# Changing a minibinder against a MarR family transcriptional regulator

The target was a MarR family transcriptional regulator from Actinomycetota: MYVEYDGAMHSVEEFRYLVLAAQREGARALAGALKPHGLTPSQAEAIAVLRDAGRPLAVREIGERLVCEGGSPSRLMATLAEKGLVQSTPGSTDRRTTLQSLTNEGRKAAHTVSQIEQDLYSNLNAVLSDNELEAALPALRSLVAQLPAGQALRRRIEDRI

The starting binder was: SKLEKFIKALDSFDLSNDDYEDLVFFFDRGLKFGELAIQEGLDFVAEDFSKEIYNAFYYYVYNS

Predicted structure:
Amino acid sequence: MYVEYDGAMHSVEEFRYLVLAAQREGARALAGALKPHGLTPSQAEAIAVLRDAGRPLAVREIGERLVCEGGSPSRLMATLAEKGLVQSTPGSTDRRTTLQSLTNEGRKAAHTVSQIEQDLYSNLNAVLSDNELEAALPALRSLVAQLPAGQALRRRIEDRI
Amino acid sequence: SKLEKFIKALDSFDLSNDDYEDLVFFFDRGLKFGELAIQEGLDFVAEDFSKEIYNAFYYYVYNS
């Protein structure tokens, strides 16, 4: 393997830091857009998961679909329940599961989240053409395919088909 | 499966539905994604659960 010795950053290091920079700046922008609505990025993601599933989900199923949240899915859902945005019903399969779904207020929050998402994607498309996005996706998919967040994304893609 | 054995072992504990859901979530994630995910699950259990539940998680995720 050949590496440059002129002090220039080689592609692996640059890729690592570009991914970090994009995530950090994107997260800051999303958090700022959500704050006036009383939502954190993790809360907004959980709302989006329920919106896109089109059916009630067990807490574990929600956890499997979260890209940006690595903590306790039950604590996240409890926070949303305290806000009146989700409701739970007993699972029908005799497990100690509860099924989570959006309330009427949760569906209003989901609409707000959708609008914020659309603004974010429009801003991203103003910086990156469709061709540039399509060129970047295969490398990013390969990076995360076997990782928890990549599997979460795959499930969310499946939910929207 | 290891997951089914762990779930059955949880029957002997008085767990809230939330605690049950979290334990199952972290256990399954550990099985699917290996040692780093296992350690994250063990750290979660150590912080919030009894020694007996920790020992069950440890036993089933590494054994059987």

All structures and outcomes here were predicted by computer, and no binding was measured.

## Asp18Leu

The Asp18Leu variant ranked far lower than the starting design, which remained the baseline. Asp18, in the binder's second helix, had rested against the target's Ser74. With leucine there, no reliable binding arrangement emerged, so the contacts could not explain the drop.

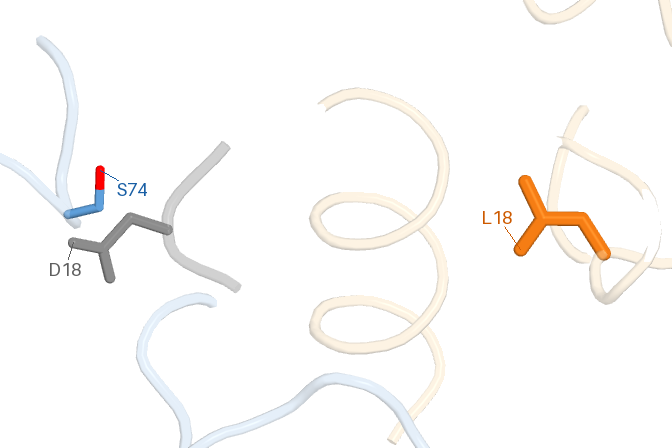
Asp18Leu overlaid on the baseline pose, with the old side chain gray, the new one orange and target Ser74 blue. Only one of the repeated predictions is pictured each time, with dashes for its possible hydrogen bonds; only those that persist from model to model count as bonds in the text.

## Lys51Glu

Lys51Glu ranked higher and was carried forward. Neither side chain at this fourth-helix position kept a steady hold on the target, although binder Asp22 gained packing against target Ser72. The charge reversal may have acted indirectly.

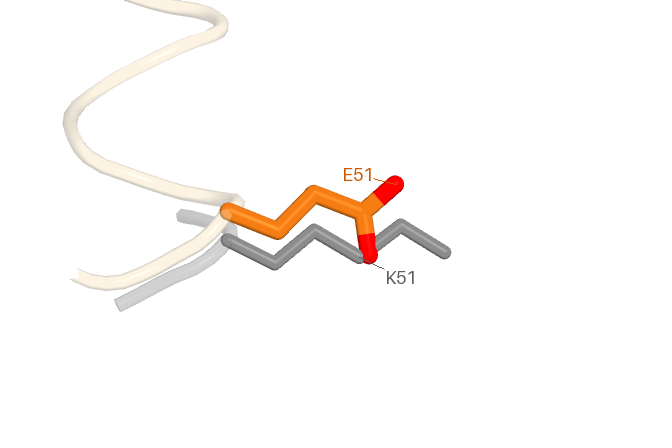
Lys51Glu, with no target residue near enough to draw.

## Asn17Trp

With Asn17Trp, the binder was predicted to bind much worse. Asn17, in helix 2, had hydrogen-bonded to the backbone of target Arg95 and lain against Arg96. The variant could not be placed with confidence, perhaps because tryptophan was too bulky beside that loop.

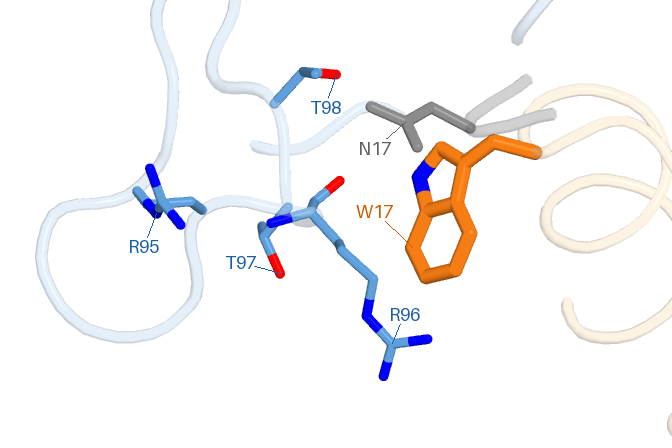
Asn17Trp beside target Arg95, Arg96, Thr97 and Thr98.

## Leu10Tyr/Phe44Gln

Leu10Tyr/Phe44Gln ranked far below the baseline. Leu10 in helix 1 had only grazed target Arg96, as Phe44 in helix 3 had grazed target Ser72. No dependable complex emerged. These hydrophobic residues may have supported the binder's own fold, but their effects were not separated.

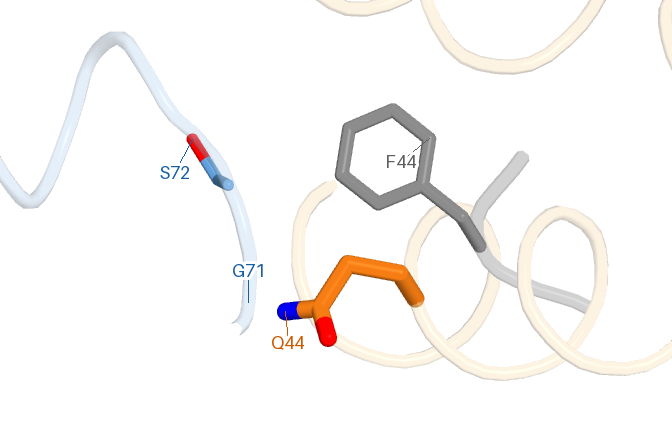
Phe44Gln near target Gly71 and Ser72.

## Asp11Leu/Asn17Gln/Phe33Gln

Predicted binding was far worse for Asp11Leu/Asn17Gln/Phe33Gln. In the baseline, Asp11 formed a salt bridge with target Arg96, Asn17 bonded to the same loop's backbone, and Phe33 covered target Gln146, Leu147, Pro148 and Gln151. The variant's placement was uncertain, and no single change could be blamed.

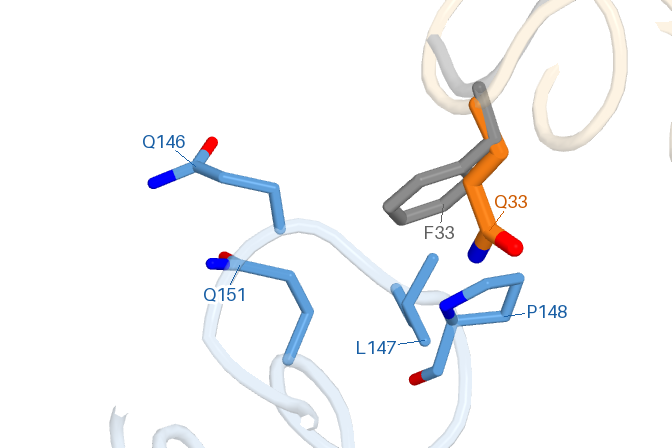
Phe33Gln overlaid on the baseline pose, with target Gln146, Leu147, Pro148 and Gln151.

## Glu21Phe/Phe25Ile

The pair Glu21Phe/Phe25Ile ranked much lower. In helix 2, Glu21 had touched target Val59 and Thr97 and hydrogen-bonded to the Thr98 backbone, while Phe25 lay across target Arg60, Gly63, Glu64 and Pro73. Phenylalanine's side chain cannot make that bond, and isoleucine lacks a broad ring. Either loss might explain why no convincing complex formed.

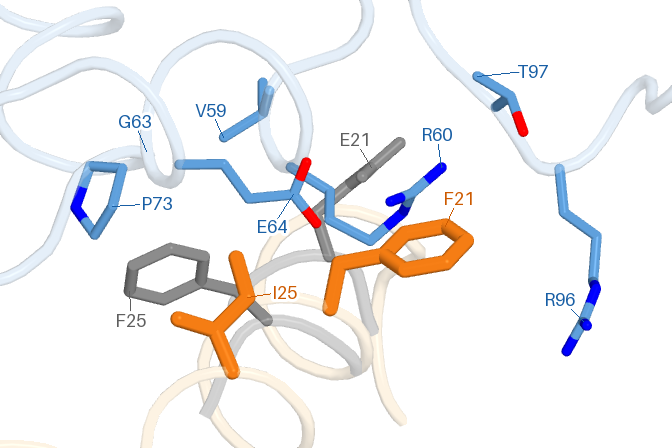
Glu21Phe/Phe25Ile among target Val59, Arg60, Glu64, Pro73 and Thr97.

## Asp22Glu

Asp22Glu was predicted to bind far worse. Asp22, in helix 2, had hydrogen-bonded to target Ser72 and Ser74, including the latter's backbone. Glutamate kept the charge, yet the binder found no clear position, suggesting that one extra methylene spoiled a close geometric fit.

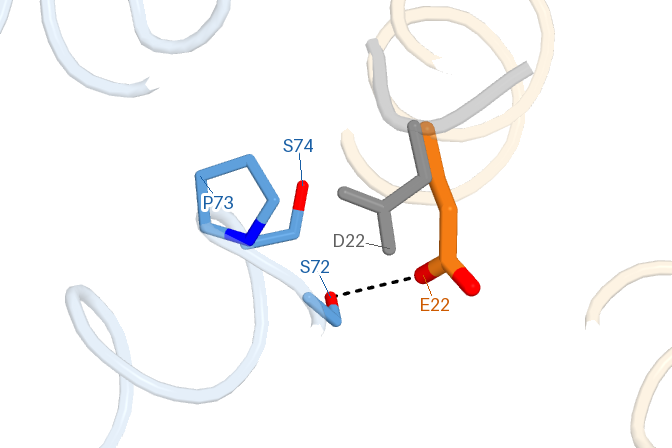
Asp22Glu beside target Ser72, Pro73 and Ser74.

## Lys32Ala

Lys32Ala ranked about level with the baseline and was not kept. Shortening this helix 2 residue removed a salt bridge to target Glu64, but also a like-charge approach to target Arg155, so the effects may have cancelled. Binder Asp22 also lost its packing against target Ser72.

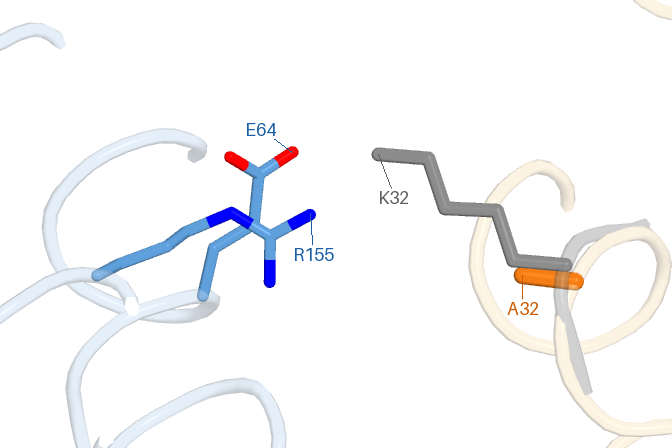
Lys32Ala with target Glu64 and Arg155.

## Phe33Asp

Phe33Asp was predicted to bind better, and it joined Lys51Glu in the baseline. This helix 2 position gave up contact with target Gln146, Leu147 and Pro148, kept Gln151 and gained a salt bridge to Arg155. Binder Leu36 and Ala37 now met target Pro148, and binder Asp18 gained a backbone hydrogen bond to target Ser74. Charge pairing plausibly outweighed the ring's lost packing.

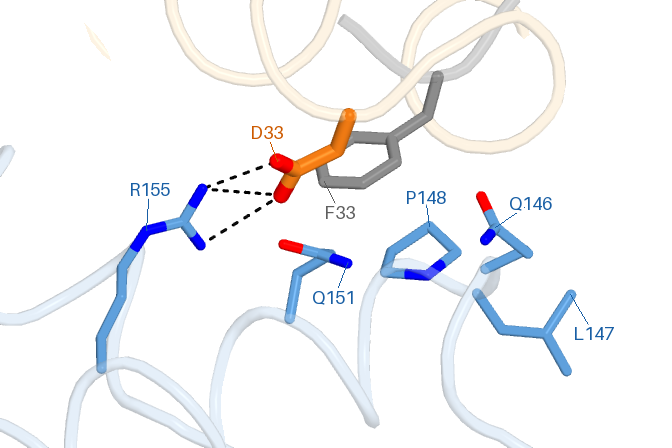
Phe33Asp with target Gln146, Leu147, Pro148, Gln151 and Arg155.

## Asn17His/Glu21His/Phe44Tyr

The Asn17His/Glu21His/Phe44Tyr variant ranked far lower. His21 bonded to the backbone of target Arg96, replacing glutamate's bonds to Thr98 and packing against Val59 and Thr97. Position 17 shifted from target Arg96 to Thr98, position 44 left target Ser72 to graze Arg75, and binder Tyr20 lost target Asp94. The altered grip around the target loop probably contributed.

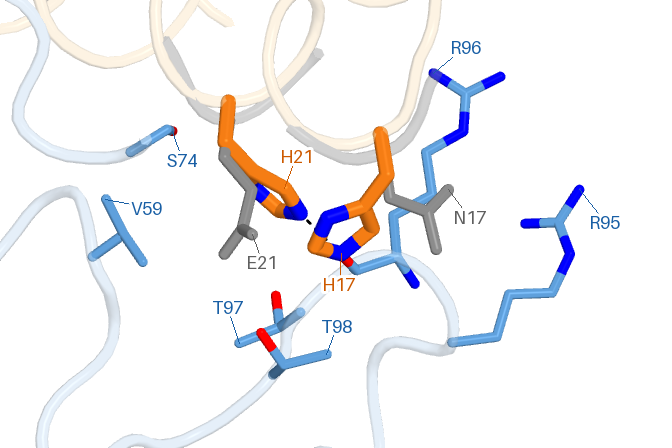
Glu21His and Asn17His near target Val59, Arg96, Thr97 and Thr98.

## Leu3Lys/Glu21Trp

For Leu3Lys/Glu21Trp, the prediction was much worse binding. Leu3, in helix 1, had scarcely reached target Arg60, whereas Glu21 had bonded to target Thr98. No reliable arrangement was found. Tryptophan may have crowded that polar site, or lysine may have disturbed the binder's fold.

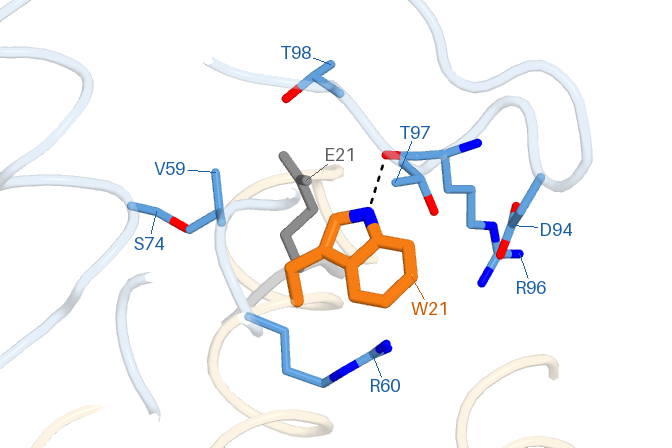
Glu21Trp among target Val59, Arg96, Thr97 and Thr98.

## Asp33Phe/Ala37Gln/Ala46Ser

Asp33Phe/Ala37Gln/Ala46Ser ranked lower than the baseline. Phenylalanine recovered its earlier packing but forfeited the salt bridge to target Arg155. In helix 3, Gln37 still touched target Pro148, and position 46 still had no lasting contact. Among other shifts, binder Glu21 lost a bond to target Thr98. The result fitted a preference for Asp33 without isolating it.

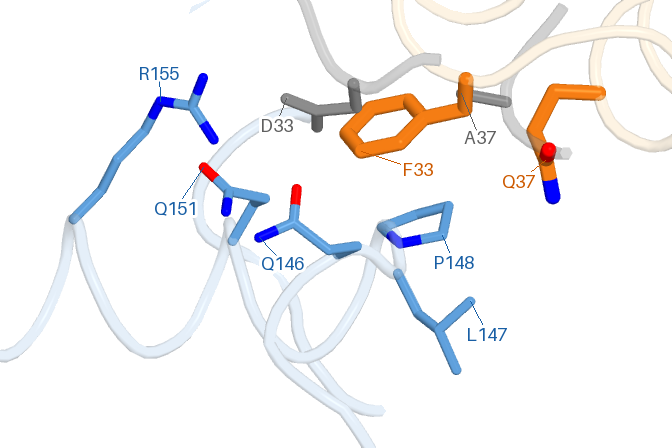
Asp33Phe and Ala37Gln near target Pro148, Gln151 and Arg155.

## Glu21Ser/Lys32Gln

A binder carrying Glu21Ser/Lys32Gln was predicted to bind far worse. Ser21 touched target Val59 but no longer reached Thr97 or Thr98, and Gln32 held target Glu64 by a hydrogen bond instead of a salt bridge. Binder Asn17 and Tyr20 also lost contacts with target Arg96. Since removing Lys32 had mattered little earlier, the short serine was the likelier cause.

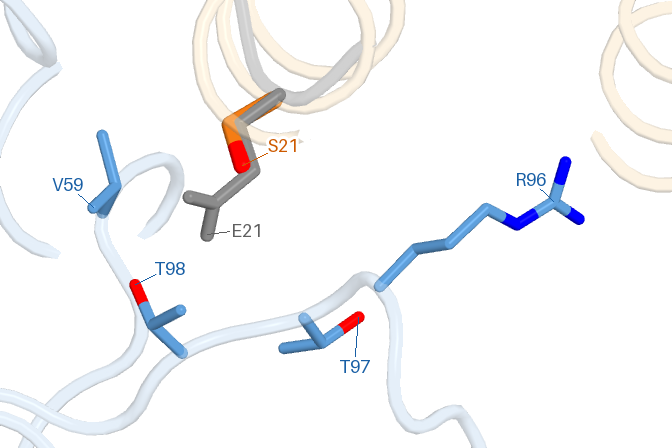
Glu21Ser with target Val59, Arg96, Thr97 and Thr98.

## Asp18Leu/Glu21Gln

Asp18Leu/Glu21Gln ranked higher and became the baseline. Gln21 preserved glutamate's contacts and added packing against target Arg96. Leu18 kept the backbone bond and packing with target Ser74, while binder Asp19 gained a salt bridge to target Arg75. Asp18Leu alone had ranked far lower on the starting design, so its effect apparently depended on Gln21 or the changes adopted since.

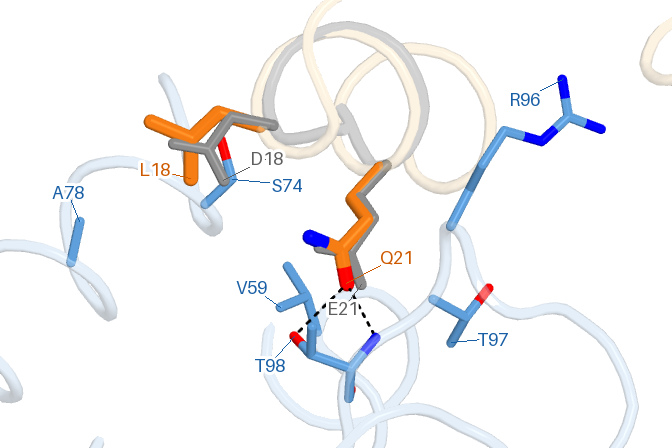
Glu21Gln and Asp18Leu with target Val59, Ser74, Arg96 and Thr98.

## Ala37Phe

With Ala37Phe, the design ranked much lower. The small alanine in helix 3 had sat against target Pro148. The variant had no trustworthy placement, possibly because a rigid aromatic ring needed more room than the site offered.

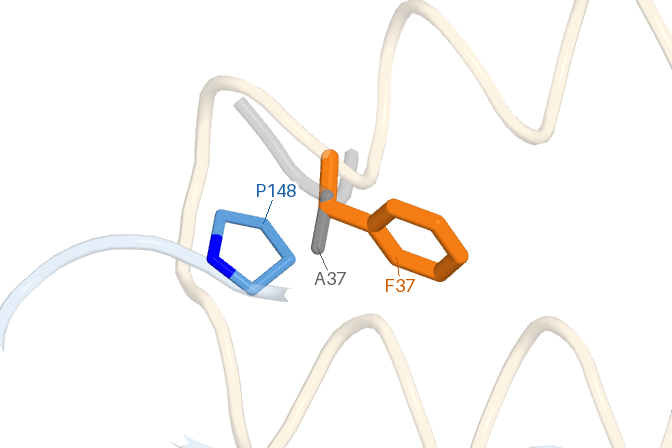
Ala37Phe overlaid on the baseline pose, beside target Pro148.

## Leu18Gly/Glu40Gln/Asp48Asn

Leu18Gly/Glu40Gln/Asp48Asn was predicted to bind better and was kept. Gly18 lost its packing against target Ser74 but retained the backbone bond, which needs no side chain. In helix 3, Gln40 packed against target Pro148, which glutamate had only brushed, and position 48 remained marginal to target Arg75. Binder Asp19 lost its salt bridge to that arginine. The gain could not be assigned to any one change.

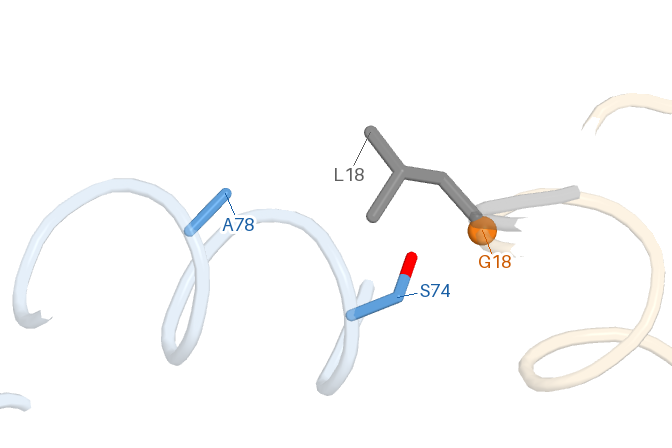
Leu18Gly near target Ser74 and Ala78.

## The resulting design

The best design carried Asp18Gly/Glu21Gln/Phe33Asp/Glu40Gln/Asp48Asn/Lys51Glu. It ranked far higher than the start, and its interface was predicted with confidence.

Its sequence was: SKLEKFIKALDSFDLSNGDYQDLVFFFDRGLKDGELAIQQGLDFVAENFSEEIYNAFYYYVYNS

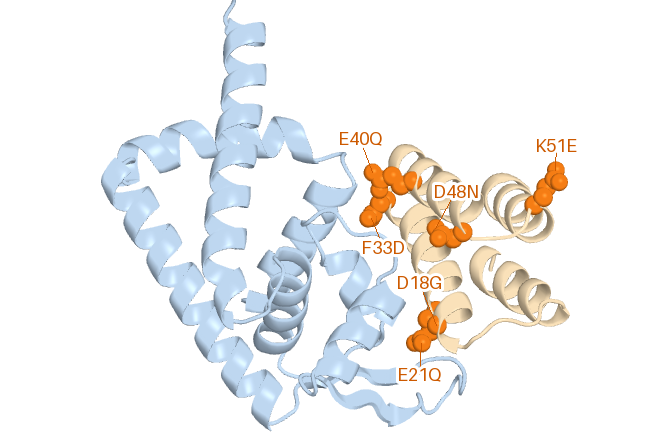
The whole final complex, with the target pale blue, the binder pale orange and side chains that differ from the start as orange spheres.

## What this target wants from a binder

The predictions favored an interface carried by binder helix 2. Position 21 suited glutamine or glutamate, long and polar enough to bond to target Thr98. Position 22 suited the short aspartate against target Ser72 and Ser74, and position 33 an aspartate facing target Arg155. Position 18 could reach target Ser74 through its backbone alone.

The best model also retained Phe25 against the target surface around Gly63 and Pro73, Tyr20 against target Asp94 and Arg96, and salt bridges from Asp11 and Asp28 to target Arg96 and Arg60, respectively, although none was tested alone. From helix 3, Leu36, a small Ala37 and Gln40 met target Pro148. Away from the interface, glutamate was favored over lysine at position 51.

The predictions argued against tryptophan at binder position 17, phenylalanine at 37 and even the conservative glutamate at 22. Aromatic or short side chains at 21 also looked unfavorable, though they appeared only alongside other changes.